# Side-chain swaps in a minibinder against flagellar protein FliT

The target was flagellar protein FliT from Geomicrobium.

Target sequence: MSNLNALHELTIKLYDHLTLPLPTNDDDRDQYIEKVDRYLERRELRLSSLHQVERNKKTMIVAKEIMDMNNKIDMKLQEVRSVIGRDLHRVRAQKQINDQYEGTTPSQQPMTSYYFDQKN

Starting binder sequence: MSRSRRLRRRRAAAVLTLVLKAILDPDSEAAARLIREAIEQLEERIEELEESDDDDEEDEEEEEELRASVELLKKILEKLERQ

Predicted starting complex, target first:
């Protein structure tokens, strides 16, 4: 029972954290990601420590809430990974001298000024 | 750019629903069977990724996630079989 409730609480905290936008600043982004990883690690520990739990109205409600939030968490994690992946691709393309991709040429956006500073 | 800009996938979110269903099932033998079947499917996928000549970074991340999921499921299975 207590491990199921702890898993539920961790799932809520992880979901709430993921509702915050992914920062664009490197240090803030690293802190955001580290917190996500910490919640995920703590959640895995609780999952691996679960024992069989009595099937009753209370445990079924809590389990359903965890499963429903987990679906949303999975969607949000995919979104976060996608943004990070696009940013890594943009940085790699900017380091190349050739200018053959249209999506990598605009330098007037706020994100490009950040990359410009890192480049020089 | 450090190694850690990417989201680590050491969590087993993909198998969470299966684990919760297994620990709530009063028939621990049926629950153990479901977990064994899931482990087999995940291990087959890992073998597919290992046999690919495609040295894709996304495939390596998927493989790491699958291995973490298998590790978690094996821990749950050990507890179910202890009964």
């Amino acid at each position: 029972m207590s491990n199921l409730n702890a898993l539920h609480e961790l799932t809520i905290k992880l979901y709430d954290h993921l509702t915050l936008p992914l920062p664009t600043n490197d240090d803030d982004r690293d802190q955001y990601i580290e917190k996500v990883d910490r919640y995920l690690e703590r959640r895995e520990l609780r999952l691996s420590s679960l024992h069989q739990v009595e099937r009753n109205k209370k445990t079924m409600i809590v389990a359903k809430e965890i499963m429903d939030m987990n679906n949303k968490i999975d969607m949000k994690l995919q979104e976060v990974r996608s943004v990070i992946g696009r940013d890594l691709h943009r940085v790699r393309a900017q380091k190349q001298i050739n200018d053959q991709y249209e999506g990598t040429t605009p330098s007037q956006q706020p994100m490009t000024s950040y990359y410009f500073d890192q480049k020089n | 750019m450090s190694r850690s800009r990417r989201l680590r996938r050491r969590r087993a979110a993909a198998v969470l629903t299966l684990v919760l269903k297994a620990i709530l099932d009063p028939d621990s033998e049926a629950a153990a069977r479901l977990i064994r079947e899931a482990i087999e499917q995940l291990e087959e996928r890992i073998e597919e990724l290992e046999e690919s000549d495609d040295d894709d970074e996304e495939d390596e991340e998927e493989e790491e996630e699958l291995r973490a999921s298998v590790e978690l499921l094996k821990k749950i299975l050990e507890k179910l079989e202890r009964q």

All structures and binding effects described here, however plausible, were computed rather than measured.

## R9K

For R9K, the predicted outcome was essentially no change in affinity. In a binder loop, R9 had sat near the like charge of target R81, whereas the lysine only grazed target D37, L40 and L77. Easing that apparent repulsion brought no evident benefit, and the starting design remained the template, the best design so far and the basis for the next candidate.

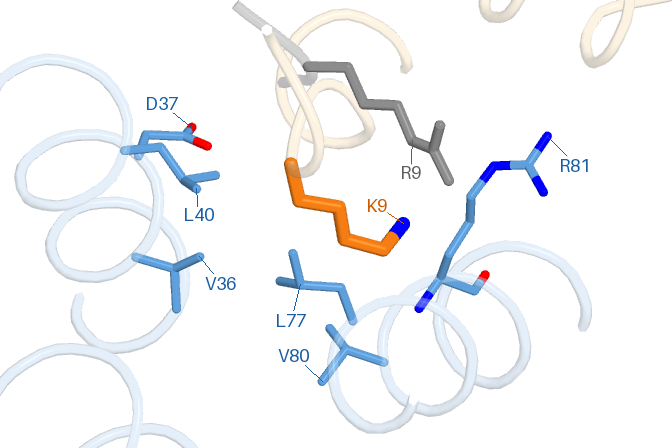
R9K near target D37, L40, L77 and R81, with the old binder laid onto the new pose, the old side chain gray, the new one orange and target residues blue. Here and below, any dashes link polar atoms that lie close in one sampled model; the text goes by what most predictions agree on, which may be fewer bonds.

## L20I

Introducing L20I into the binder increased its predicted affinity for the target. The leucine, in helix 1, had rested against target I66; the isoleucine reached target L7, A63 and M67 as well. Binder K21 also met target M67 and binder L24 formed a backbone hydrogen bond to target R55, although binder L7 left target L77. Isoleucine branches closer to the backbone than leucine, and that shape probably fitted this hydrophobic patch better. The candidate became the template.

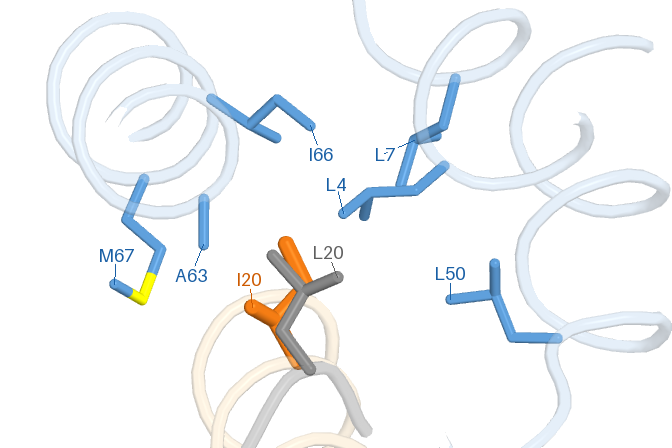
L20I among target L4, L7, L50, A63, I66 and M67.

## R9K + L72R

It seemed that R9K + L72R, when placed in the template, was highly unfavorable to predicted binding. Position 9 made only glancing contacts before and after. In helix 3, L72 had lain against target L47 and S48, but the arginine kept only S48. The pose shifted, and hydrogen bonds from binder L24, S28 and K79 disappeared. Since R9K alone had been neutral in the starting design, the likelier cause was the loss of leucine's nonpolar fit against target L47. Neither swap was kept.

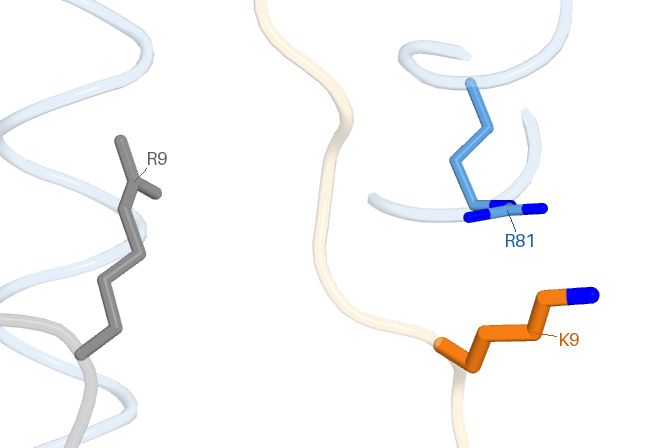
R9K beside target R81, with the old binder laid onto the new pose.

## A14G + I23E + Q41A

Benchmarked against the template, the A14G + I23E + Q41A variant ranked far lower for predicted binding and was discarded. No reliable pose emerged. Binder A14 and Q41 had lacked steady target contacts, while I23 had nestled against target L50 and H51 and formed a backbone-to-backbone hydrogen bond with target V53. A charge at that nonpolar contact could have been costly, but glycine could also have loosened helix 1, and the effects were not separable.

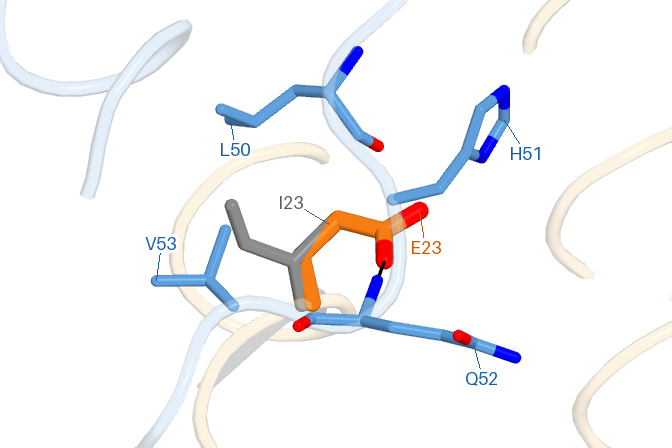
I23E beside target L50, H51, Q52 and V53.

## R11D

Relative to the template, R11D made the modelled interaction neither appreciably stronger nor weaker. Neither side chain at this loop position touched the target consistently, which may explain why reversing the charge was tolerated. The pose did shift, costing binder A13, L16 and L24 their respective contacts with target N70, I66 and R55, without an evident penalty. The template was unchanged.

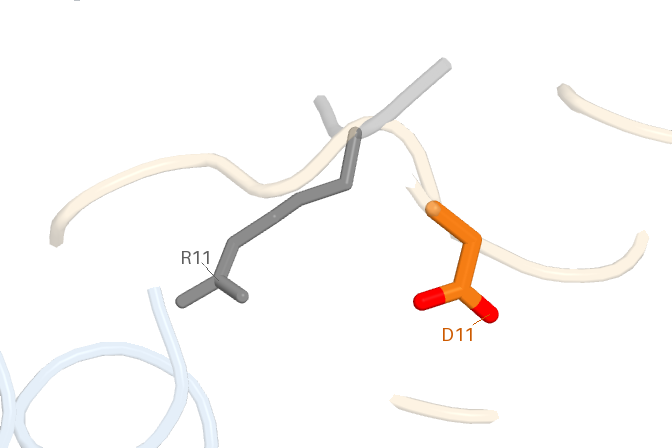
R11D, with the old binder laid onto the new pose and no target residue close enough to be drawn.

## R9Y + L24D + E58Y

For R9Y + L24D + E58Y, the predicted outcome was a large loss of affinity. The candidate could not be placed on the target with confidence and was dropped. Binder R9 had been peripheral and E58 had made no lasting contact, but L24, in helix 1, had covered target V53 and made a backbone hydrogen bond to target R55. Aspartate is a poor partner for valine, making L24D a plausible cause, though the tyrosines could not be excluded.

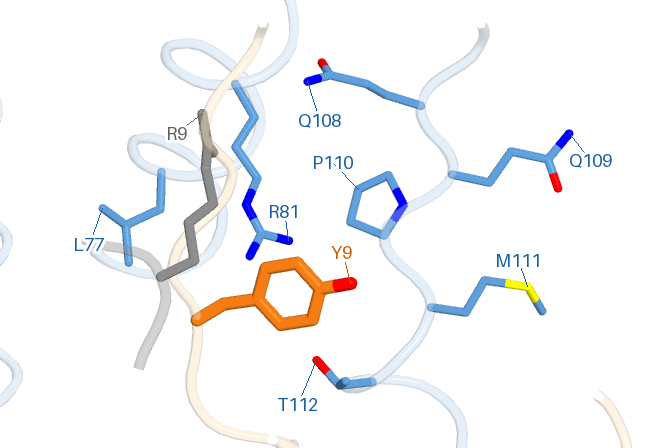
R9Y with target L77, R81 and Q108 through T112, the variant laid onto the earlier design's pose.

## A12G + I23M

Introducing A12G + I23M into the binder left its predicted affinity about the same. Glycine gave up the contact that A12 had made with target E44. Methionine preserved the packing against target L50 and H51 and the backbone bond with V53, and added a contact with Q52. Position 23 thus appeared to accept another sizeable hydrophobic residue, although opposing effects of the swaps could have cancelled. The pair was not carried forward.

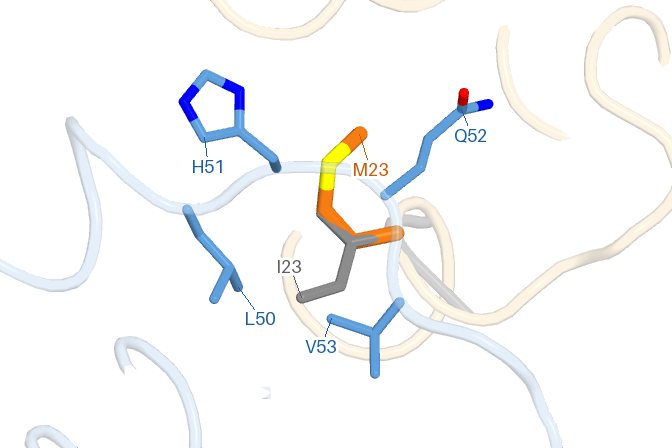
I23M against target L50, H51, Q52 and V53.

## R8K + L16A + T17N

It seemed that R8K + L16A + T17N, when placed in the template, was favorable to predicted binding. Loop position 8 exchanged a faint contact with target D37 for one with target R81. In helix 1, L16 had touched target R43, L47, I66, M67 and N70, of which alanine retained only L47. N17 kept threonine's contact with target M67 and added hydrogen bonds to target N70 and N71.

The pose shifted, bringing binder R10 onto target L40 and binder A13 against target N70 and D74, though A13 lost its backbone bond to N70. An amide can both donate and accept hydrogen bonds, so N17 may have suited the target's asparagines, while the smaller A16 may have let the helix settle differently. No swap was isolated, and all three entered the template.

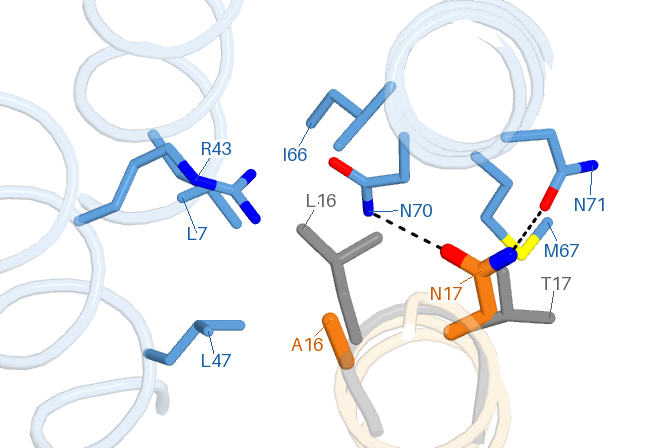
L16A and T17N facing target L7, R43, L47, I66, M67, N70 and N71.

## R10A

Benchmarked against the template, the R10A variant ranked far lower for predicted binding. The arginine had extended from the loop across target L40 and L77. The alanine instead touched target R81 and made a backbone hydrogen bond to target Q78, in a shifted pose where binder L7 lost its hold on R81. New contacts from binder K8 and R9 did not compensate. Arginine's long aliphatic stem had probably helped to seat the loop, and R10 was retained.

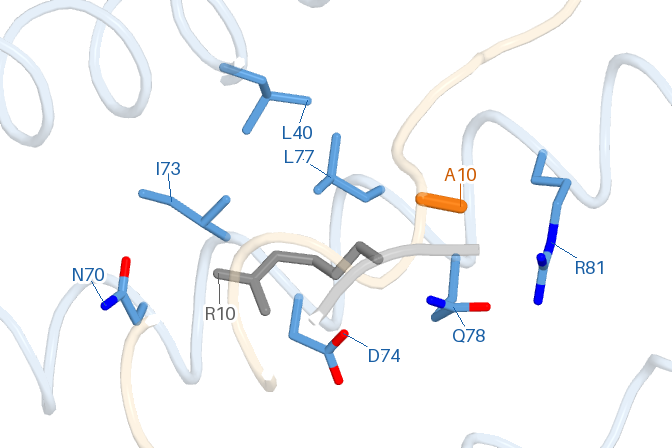
R10A with target L40, N70, I73, D74, L77, Q78 and R81.

## R9Q

Relative to the template, R9Q made the predicted interaction neither noticeably stronger nor weaker. The neutral glutamine removed the like-charge pairing with target R81 and merely brushed that residue, while binder R11 gained a contact with target E44. Together with R9K, this suggested that the repulsion mattered little. The swap was not adopted.

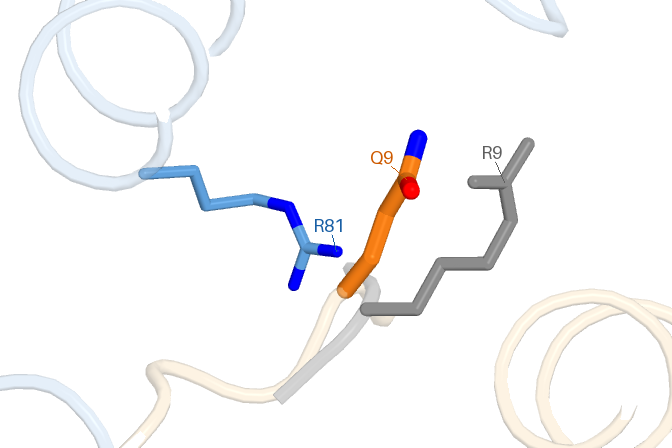
R9Q next to target R81.

## E61A

For E61A, the predicted outcome was little or no change in affinity. E61, in helix 3, had formed a salt bridge with target R81, and alanine made no steady contact. As the pose shifted, binder R9 paired with target E44, and binder R10 moved from target L40 toward R81. The original bridge was apparently dispensable, perhaps because the new one offset it. The template stayed as it was.

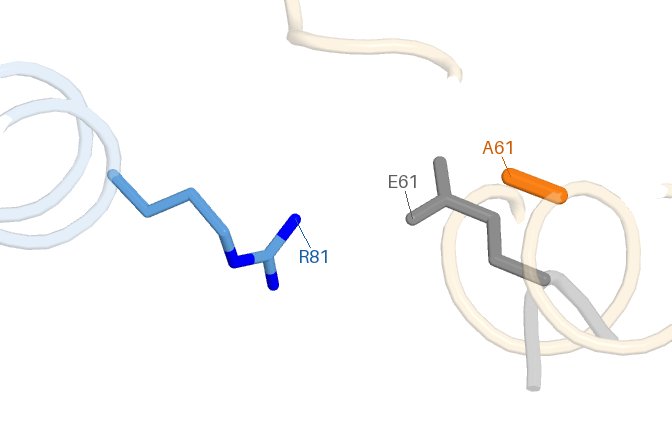
E61A and target R81.

## Q83R

Introducing Q83R into the binder left its predicted affinity effectively unchanged. Both glutamine and arginine, at the binder's C-terminus, only skimmed target Q52. The added charge found no evident partner, and Q83 remained.

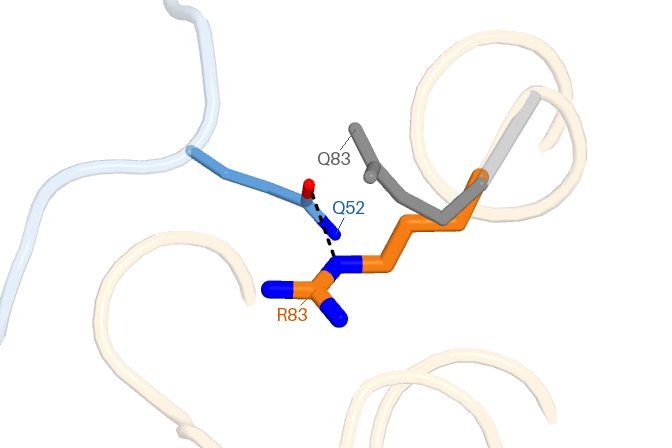
Q83R near target Q52.

## L72A

It seemed that L72A, when placed in the template, was strongly unfavorable to predicted binding. Like arginine earlier, alanine kept the contact with target S48 but lost target L47. The pose again shifted and binder K79 again lost its hydrogen bond to the S48 backbone; binder R5 and P26 also left target I33 and R55, respectively. This lone swap supported the inference that helix 3 needed a substantial hydrophobic side chain here, and leucine was kept.

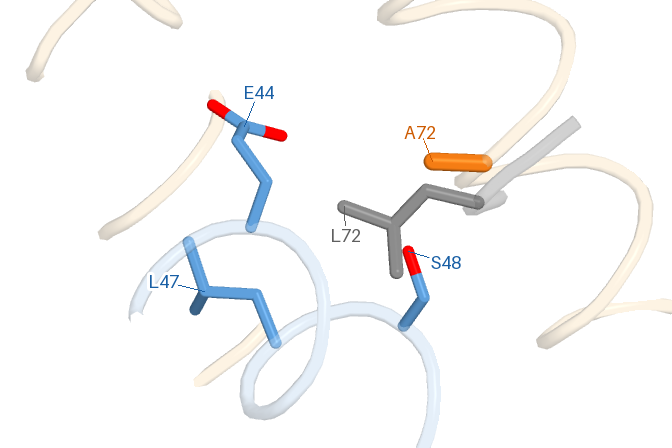
L72A opposite target E44, L47 and S48.

## R11P + A12G

Benchmarked against the template, the R11P + A12G variant ranked higher for predicted binding. In this template R11 had formed a salt bridge with target E44, which proline replaced with a packing contact. Position 12 stayed in marginal contact with target D74. Binder R10 took over the bridge to E44 and lay against target E41, while binder K8 gained a backbone hydrogen bond to target D37.

Proline restricts the backbone and glycine permits unusual turns, so together they may have shaped the loop leading into helix 1 to better effect. Neither had been tested alone, and both joined the template.

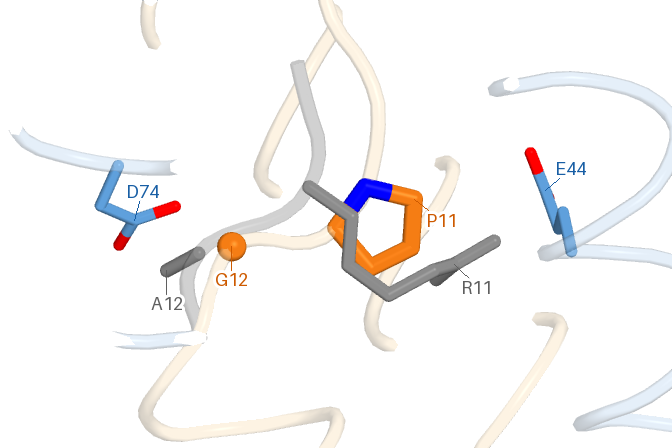
R11P and A12G with target E44 and D74.

## S4Y + G12H

Relative to the template, S4Y + G12H made the predicted interaction weaker. Near the binder's N-terminus, tyrosine rested on target D87, whereas serine had only grazed target D30. Histidine, like glycine, scarcely reached target D74, but binder A13 lost its backbone bond to D74 and binder N17 its bond to the backbone of target M67. A bulky residue at position 12 may have disturbed the start of helix 1, though S4Y could have contributed. Both swaps were dropped.

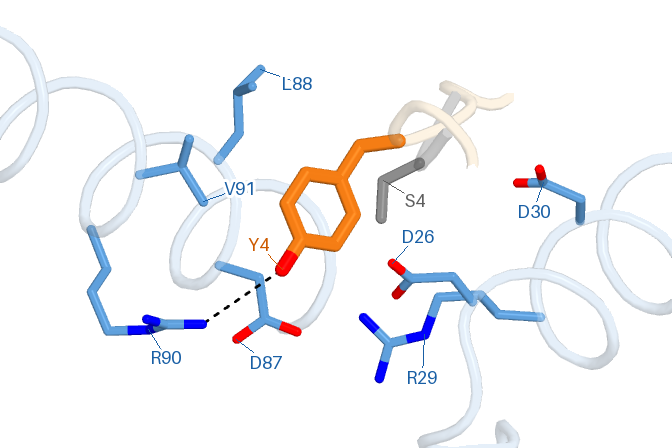
S4Y with target D26, R29, D30, D87, L88, R90 and V91.

## L7I

For L7I, the predicted outcome was no clear change in affinity. The binder's loop leucine had touched target V36 and R81, and isoleucine added target I33, L77, V80 and I84. Both residues appeared to suit this largely hydrophobic surface, but the contacts did not explain why broader packing brought no gain. The template kept L7.

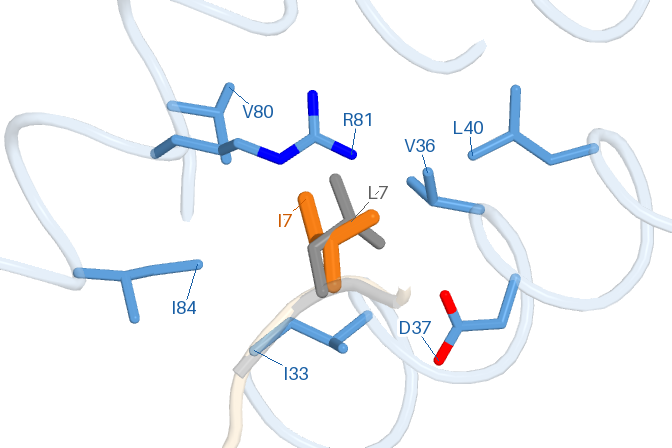
L7I among target I33, V36, D37, L40, V80, R81 and I84.

## L24P

Introducing L24P into the binder sharply decreased its predicted affinity. Leucine had packed against target V53, whereas the proline candidate yielded no trustworthy pose. Proline lacks both leucine's reach and a backbone amide hydrogen, so it may have removed that contact and distorted the end of helix 1, beside the backbone bond made by binder I23. The swap was not kept.

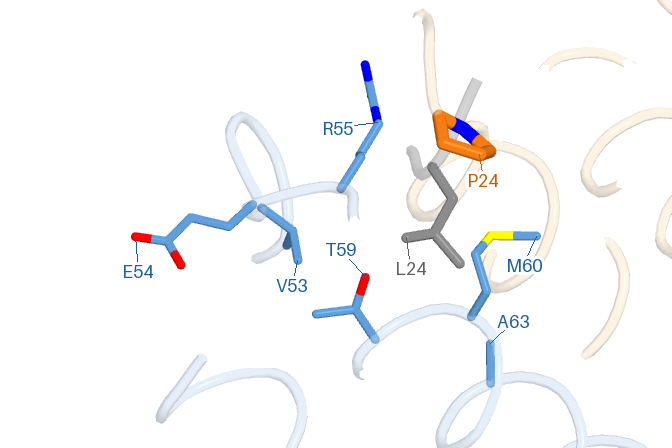
L24P near target V53, E54, R55, T59, M60 and A63.

## The resulting design

The best design was the R11P + A12G candidate, which also carried L20I and R8K + L16A + T17N. It ranked far above the start for predicted binding, with a confidently modelled interface.

Final binder sequence: MSRSRRLKRRPGAAVANLVIKAILDPDSEAAARLIREAIEQLEERIEELEESDDDDEEDEEEEEELRASVELLKKILEKLERQ

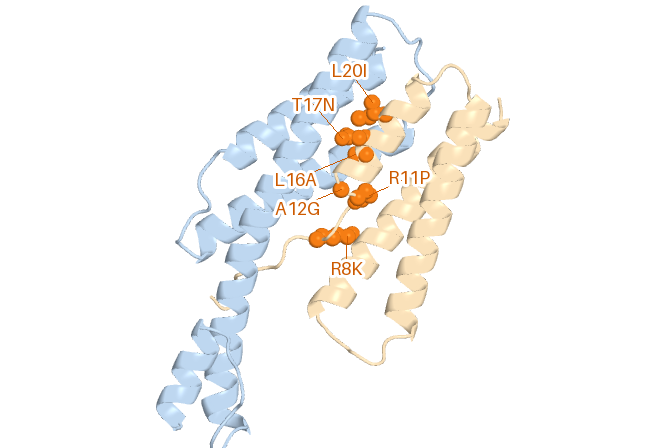
The whole final complex, with the target pale blue, the binder pale orange and side chains that differ from the start as orange spheres.

## What the predictions favored

The predictions favored hydrophobic side chains at the binder's main helical contacts: isoleucine at position 20 against target L7, L47, A63, I66 and M67; isoleucine, or possibly methionine, at 23 against target L50 and H51; leucine at 24 on target V53; and leucine at 72 on target L47. Asparagine at 17, facing target N70 and N71, was favored in combination with A16 and K8.

In the binder's N-terminal loop, they favored a long side chain at position 10, where arginine spanned target L40, E41 and E44, followed by the P11 and G12 pair. Position 7 accepted leucine or isoleucine, while the single swaps at 9, 61 and 83 made little difference.

The changes to avoid were alanine at binder positions 10 or 72 and proline at 24. Charged residues at 23, 24 or 72 and histidine at 12 were also suspect, although each had been tried only alongside other swaps.